# Substitutions in a minibinder against a thioesterase family protein

A loop lysine stands out in the binding site of this thioesterase family protein, drawing hydrogen bonds from both a helix and a loop of a 94-residue minibinder. Structures and binding effects throughout are computed predictions, not measurements.

Target: METFTCTVPVRFSDLDAAGVVNNAVYATYLEEARVAFAREVVGIDGHDEFPFFVVSLDLEYHAPIRELADVTVAVTVQHVGETSFTLAYELTVDDHLVAEAETVQVAVDFETGEKRPVPEEWRARLG

Starting binder: SYLSAEEIAELIRKFVEEKGLPEVADALEIVSETENSITLRFRKRGMSDEDFKKLKKILKEFRREQVDKDDDLFQGIPNIYDDPNKGTIILEIN

Computed backbone of the complex, before any changes:
């Protein structure tokens, strides 16, 4: 499996009063990396066709983020199922692991809310 | 979701028990239930490091089975939050 890497900046607003990134904000870093992955790896041409719900997230917190820095996010396709795929994420700051994560995306028909097969253009590039 | 906190907790307890961790399964706590979410918790205290590692793997297997169910309701799919410094795994079902 090929690893996609991008960076996501920590914003001043991400820090709490103690100067630490709130754990809830880590999910926004995952979302930004997932959008970058879709654009660069799958080749979605910039106009809002992500035919998936994100139905599950897991996060393992390893270390706090205490500064305005770039988070490096390494994204790997961990699994491609009939109607879903799983992305795995490794988040580092200055080469130190701060979190690991997975997200599960399920392909849906947004008019009906029903599951559908992962679209072929996605499947060809995820695998 | 149409499943209650007790129903989802029982599904998870049974799955964990069937995977070989019956005492861990019994330790699953219901933390809260709102109209929009259910929060469950496993505490590491009193659990070996080996069992805690197995539990994490089992919970990911449970999630995969829930995602793969042949329905369109997306019921009982947990978000899983592991904070090693707090010694807990939190399961959130929306």
């Amino acid at each position: 499996m090929e690893t996609f890497t991008c960076t996501v900046p920590v914003r001043f607003s991400d820090l709490d009063a103690a100067g630490v990134v709130n754990n809830a904000v880590y999910a926004t870093y995952l979302e930004e990396a997932r959008v970058a992955f879709a654009r660069e790896v799958v080749g979605i041409d910039g106009h809002d066709e992500f035919p998936f719900f994100v139905v599950s997230l897991d996060l393992e917190y390893h270390a706090p983020i205490r500064e305005l820095a770039d988070v490096t996010v390494a994204v790997t396709v961990q699994h491609v199922g009939e109607t879903s795929f799983t992305l795995a994420y490794e988040l580092t700051v200055d080469d130190h692991l701060v979190a690991e994560a997975e997200t599960v995306q399920v392909a849906v028909d947004f008019e009906t809310g029903e599951k559908r097969p992962v679209p072929e253009e996605w499947r060809a590039r995820l695998g | 979701s149409y499943l209650s906190a007790e129903e989802i907790a029982e599904l998870i307890r049974k799955f964990v028990e069937e995977k070989g961790l019956p005492e861990v399964a019994d330790a699953l706590e219901i933390v809260s239930e709102t109209e929009n979410s259910i929060t469950l918790r496993f505490r590491k205290r009193g659990m070996s490091d080996e069992d805690f590692k197995k539990l994490k793997k089992i919970l990911k297997e449970f999630r995969r089975e829930q995602v793969d169910k042949d329905d369109d309701l997306f019921q009982g799919i947990p978000n899983i939050y592991d904070d090693p410094n707090k010694g807990t795994i939190i399961l959130e079902i929306n």

That lysine is target K115. Nearby, binder strand 3 pairs with the target strand running from L57 to Y61, while binder helix 3 forms salt bridges with target D58, E60 and E102. Each mutant carries one binder substitution and is compared with the parent sequence, the best design up to that point.

## Helix 3 and the following loop

Loop residue K69 hydrogen-bonds through its backbone to target K115. K69->R is predicted to be deleterious. The arginine keeps the positive charge but only grazes K115, suggesting that the side chain influences how the loop's backbone sits.

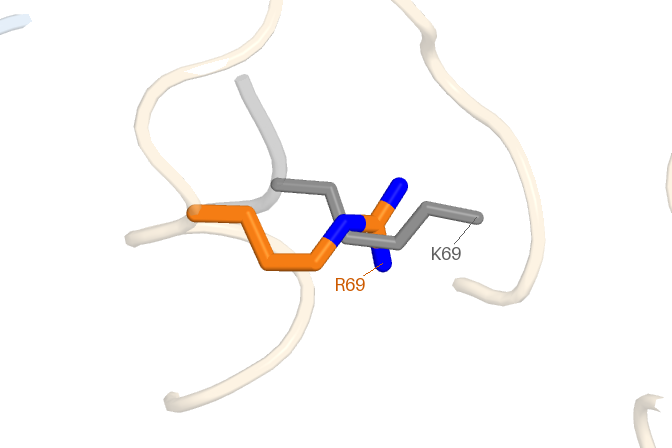
K69->R, with the old side chain in gray and the new one in orange; target residues, blue in these close-ups, are too distant to appear here. In every panel, a dashed line is a polar contact in that particular model; the discussion ignores those that don't recur across predictions.

V67, in helix 3, packs against target V104 and makes a backbone hydrogen bond to K115. For V67->S, the prediction is strongly deleterious. No reliable binding pose emerges, perhaps because a small polar group is a poor partner for the nonpolar V104.

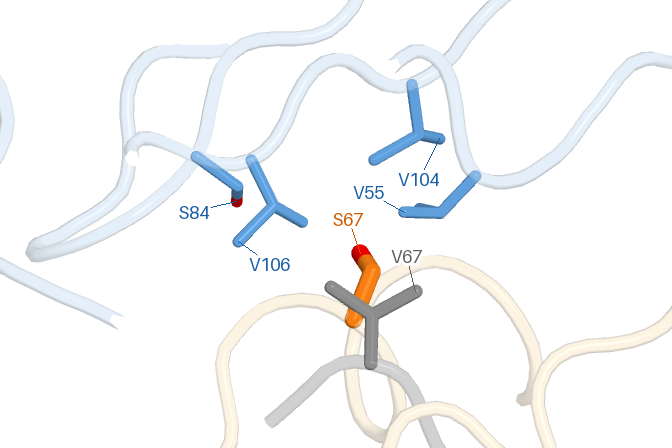
V67->S beside target V55, S84, V104 and V106.

## The paired strands and their surroundings

D82, in strand 3, pairs its backbone with target L59 and Y61, and its side chain rests against the like-charged E60. D82->R is predicted to be highly deleterious. Although arginine could in principle pair with E60, the complex cannot be modelled with confidence. One possibility is that it adds too much positive charge where binder K56 and K60 already engage the target's acids.

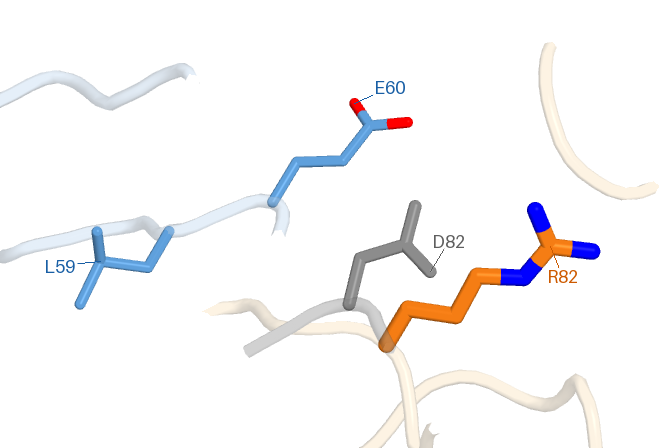
D82->R, overlaid on the parent's pose, with target L59 and E60.

On the same strand, I80 forms backbone hydrogen bonds with target L57 and L59 and packs against D58. The I80->Q mutant is predicted to be deleterious. Glutamine retains these contacts, but binder R63 trades packing on target S56 for D58, and binder D72 loses its packing on target E114 and its bond to K115. Isoleucine may help position neighboring parts of the binder.

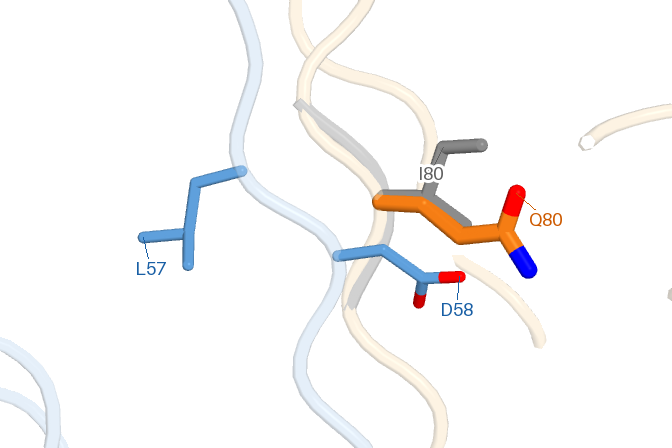
I80->Q with target L57 and D58.

P78, in the loop just before strand 3, makes a backbone hydrogen bond to target S56. P78->G has a strongly deleterious predicted effect and yields no dependable pose. Proline's ring probably fixes the entry into the strand, which glycine would leave flexible.

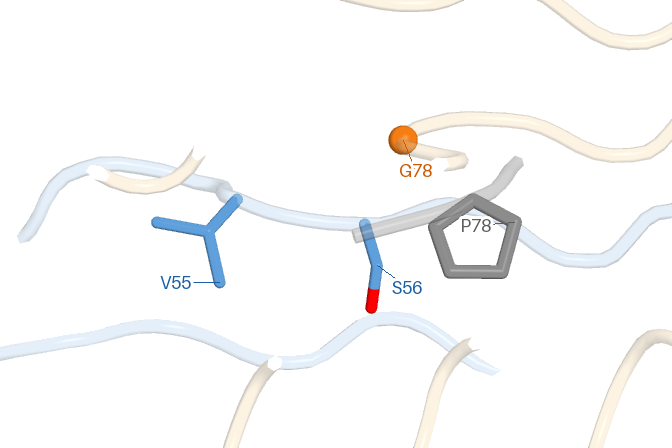
P78->G near target V55 and S56.

V67->A shortens the helix residue that rests on target V104. This substitution is predicted to be deleterious. Alanine's backbone bonds to target T83 and K115, and binder D68 reaches target G81 and E82, but the V104 packing disappears. Binder K60 also loses target D58, and binder D71 and D72 lose their bonds to K115. A methyl group seems too small to seat the helix in the same way.

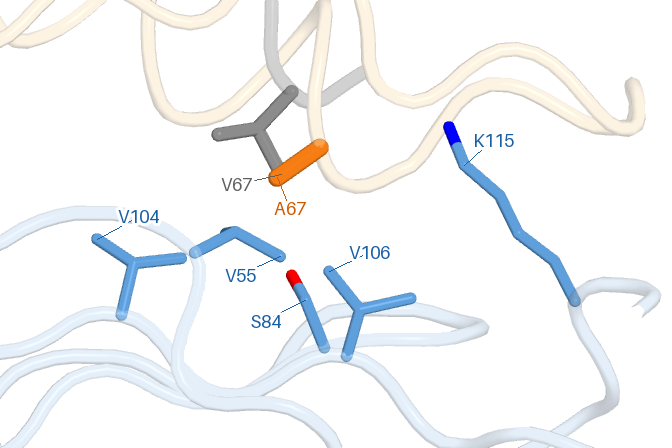
V67->A among target V55, S84, V104, V106 and K115.

At the end of strand 3, D83 makes only marginal contact with target N23 and Y61. D83->Y is predicted to be beneficial. The tyrosine packs against Y61, although binder Y81 no longer packs on target L57. An aromatic ring likely covers Y61 better than a short, charged side chain can. Y83 is carried into the parent sequence.

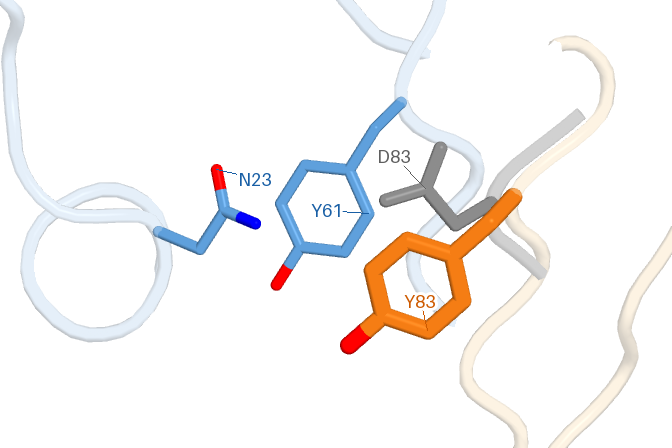
D83->Y with target N23 and Y61.

P78->T replaces the loop proline whose backbone bonds to target S56. The predicted result is strongly deleterious. Threonine instead pairs its backbone with target L57, and binder K60 gains packing on D58, while binder R63 loses its hydrogen bond to S56, salt bridge with E102 and packing on V104. As with glycine, removing the ring may alter the approach to the strand.

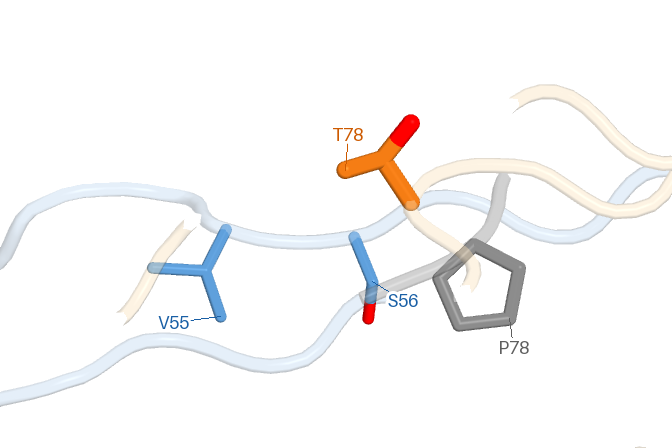
P78->T near target V55 and S56.

In the current parent, Y81 of strand 3 lies against target L59 and Y61. Y81->N is predicted to be severely deleterious, leaving no credible pose. Asparagine is presumably too short and polar to cover this hydrophobic surface.

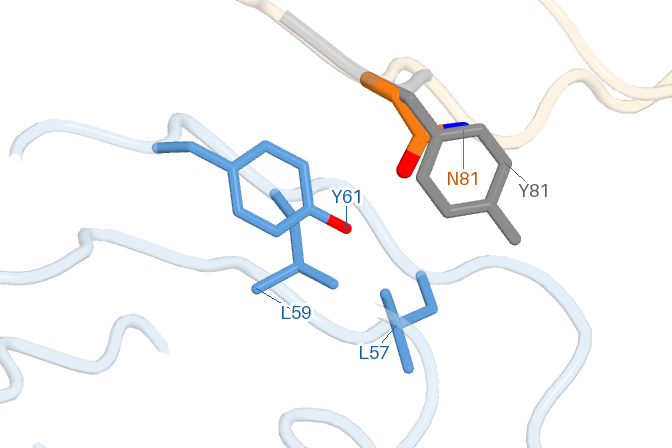
Y81->N facing target L57, L59 and Y61.

I80->F places an aromatic ring at the strand position that pairs with target L57 and L59 and touches D58. It is predicted to be deleterious. All of those interactions persist, so the contacts do not explain the outcome.

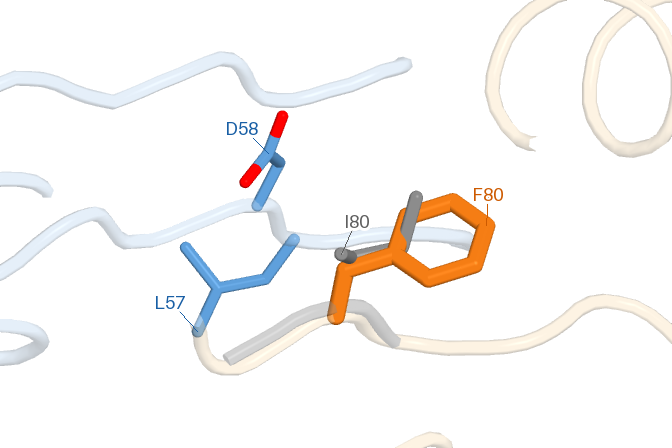
I80->F with target L57 and D58.

D82->M replaces the strand aspartate that sits against target E60. The substitution is predicted to be strongly beneficial. Methionine preserves the backbone pairing with target L59 and Y61 and packs on both D58 and E60. Binder Y81 regains target L57, and binder P84 now packs on Y61. An uncharged, flexible side chain probably relieves the repulsion and lies along the acids' carbon atoms without adding the charge that arginine brings. The parent sequence now contains both M82 and Y83.

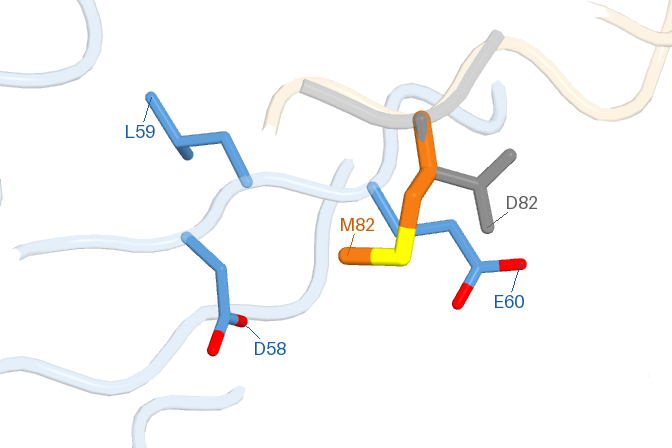
D82->M with target D58, L59 and E60.

## The helix face and the loop beside target K115

V67->Y puts a large ring where valine meets target V104 and bonds through its backbone to K115. This mutant is predicted to be strongly deleterious. Tyrosine keeps both contacts and also reaches target V55 and S84, but binder K60 loses its salt bridges with D58 and E102. The extra bulk may displace the helix, costing more than the added packing provides.

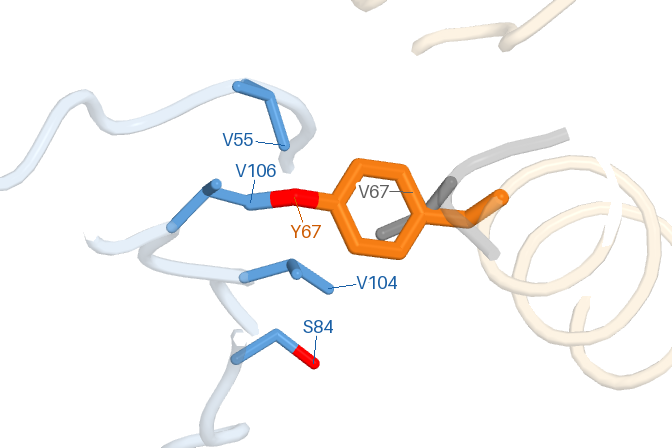
V67->Y among target V55, S84, V104 and V106.

V67->L is a smaller enlargement of the same residue facing target V104. Its predicted effect is also strongly deleterious. Leucine retains the contacts with V104 and K115, yet binder D71 loses its bond to K115 and binder P84 leaves target Y61. Together with serine, alanine and tyrosine, this suggests that the position needs valine's compact, branched shape as well as its hydrophobicity.

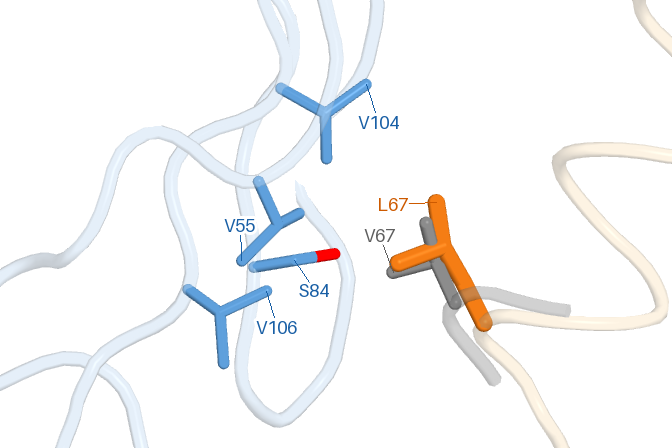
V67->L beside target V55, S84, V104 and V106.

R64, also in helix 3, packs on target H79 and hydrogen-bonds to it. R64->K is predicted to be deleterious. Lysine scarcely reaches H79, so the length and flat guanidinium group of arginine appear to matter beyond its charge.

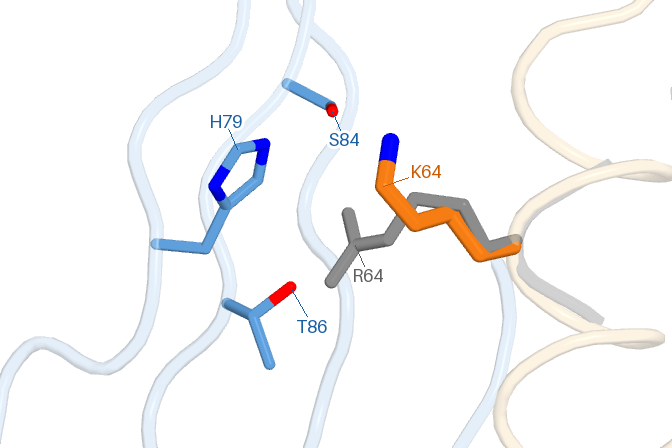
R64->K with target H79, S84 and T86.

Loop residue D72 hydrogen-bonds to the backbone of target K115 and packs against the like-charged E114. The prediction for D72->E is highly deleterious. Glutamate holds no stable target contact, binder D71 loses its bond to K115, and binder F74 comes away from target V106 and K115. The additional methylene probably spoils a short-range bond that anchors the loop.

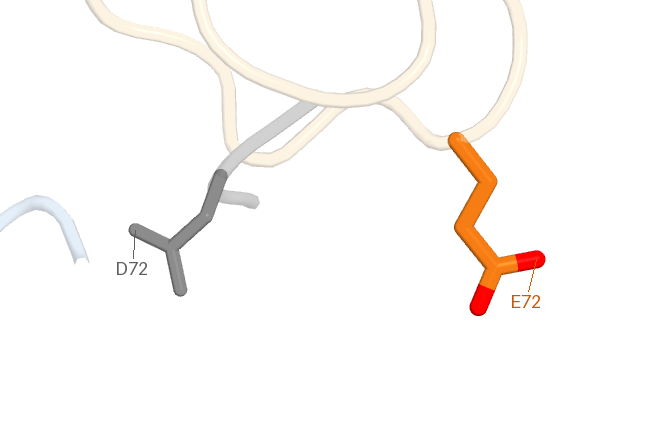
D72->E, with the parent binder overlaid on the mutant's pose and no target residue near enough to show.

## Strand 3 and the adjacent helix

At the start of strand 3, N79 hydrogen-bonds to the backbone of target L57. N79->D is predicted to be strongly deleterious. A bond to L57 remains, but binder K60 loses its salt bridge with target E102, binder R63 loses its bond to target S56, and binder D72 moves away from E114. Unlike an amide, a carboxylate cannot donate a hydrogen bond, and its charge may be unwelcome near this acidic surface.

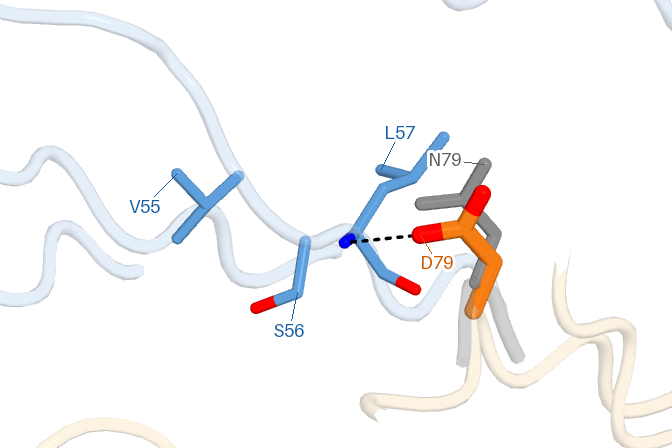
N79->D with target V55, S56 and L57.

R64->D reverses the charge of the helix residue bonded to target H79. A large deleterious effect is predicted. The binder shifts, with aspartate packing on H79 and bonding to target T86, binder V67 reaching target V55, and binder D68 bonding to target T83. Meanwhile, binder R63 loses its bonds to S56 and D58, and binder D71 loses K115. Like lysine, aspartate seems unable to reproduce arginine's hold on H79.

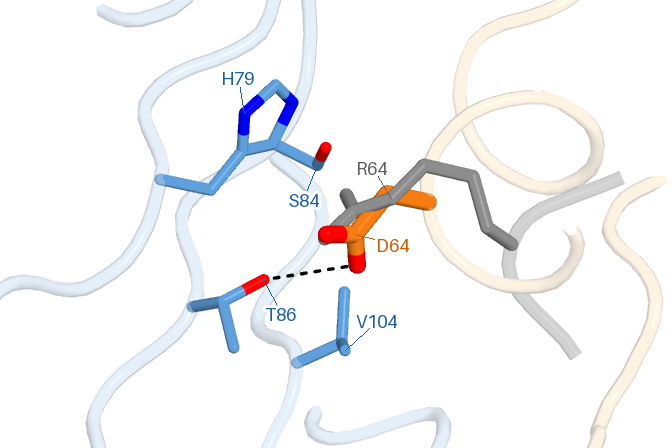
R64->D with target H79, S84, T86 and V104.

Y83->D restores the starting residue in place of the tyrosine that packs on target Y61. The reversion is predicted to be deleterious. Aspartate makes little contact with Y61, binder P84 also loses that residue, and binder D71 loses its bond to target K115. The ring therefore appears to contribute even with M82 present.

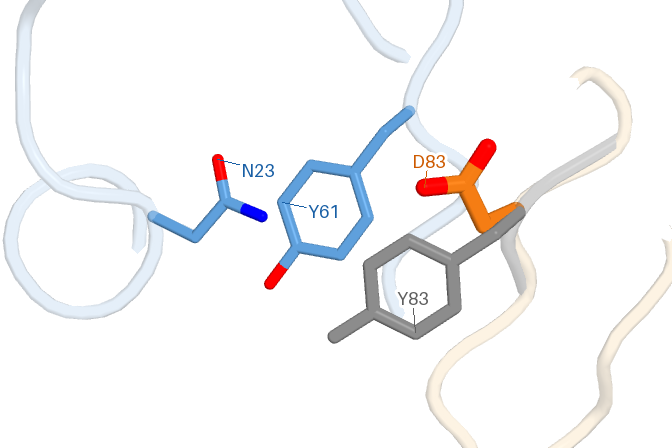
Y83->D near target N23 and Y61.

I80->V removes a single carbon from the strand residue that pairs with target L57 and L59 and packs on D58. It is predicted to be strongly deleterious. Valine keeps these contacts and adds a backbone bond to D58, while binder N79 gains packing on L57. However, binder K60 loses its salt bridge with D58, binder R63 its bond to S56, and binder Y81 its packing on L57. Since glutamine and phenylalanine also fare worse, isoleucine's particular shape may set the spacing between strand and helix.

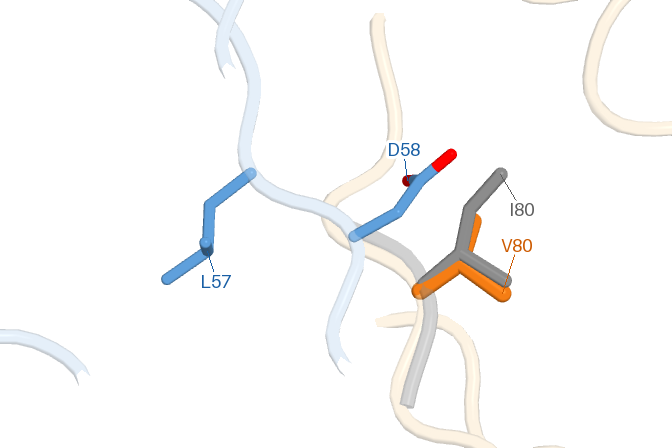
I80->V with target L57 and D58.

## What the target favors

The best design overall combines D83->Y and D82->M. Its predicted binding is much better than that of the starting binder, and its interface is modelled with confidence.

Final binder: SYLSAEEIAELIRKFVEEKGLPEVADALEIVSETENSITLRFRKRGMSDEDFKKLKKILKEFRREQVDKDDDLFQGIPNIYMYPNKGTIILEIN

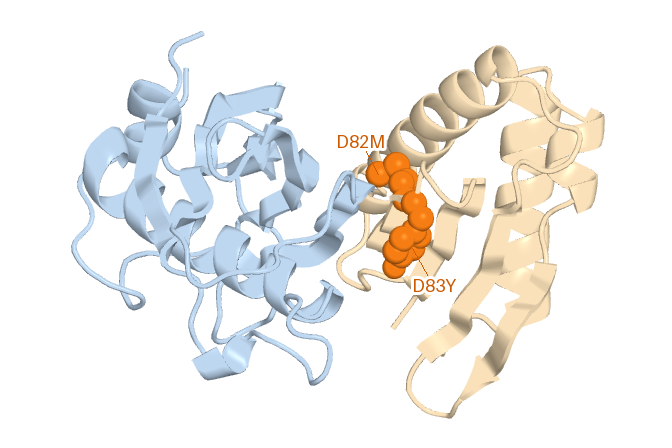
The final complex, with the target in pale blue, the binder in pale orange and the side chains that differ from the start as orange spheres.

The predictions favor a binder strand that pairs with target L57, L59 and Y61. Along it, they prefer a neutral amide at binder position 79, isoleucine at 80, and aromatic rings at 81 and 83 to cover those target side chains. At 82, uncharged methionine suits target D58 and E60 better than aspartate or arginine. Proline at 78 is preferred for entering the strand.

On the helix, binder K60 and R63 supply salt bridges to target D58 and E102. Neither was substituted, but many deleterious mutants disturb them. The predictions favor arginine at 64 for target H79 and valine at 67 for target V104. In the loop, they favor lysine at 69 and the short aspartate at 72 beside target K115, with binder F74 covering target F53, V55 and V106.

The changes to avoid, according to these predictions, are charge at binder positions 79 and 82, small polar residues at 81 and 83, loss of the proline, and changes of size or shape at 64, 67, 69, 72 and 80, even chemically conservative ones.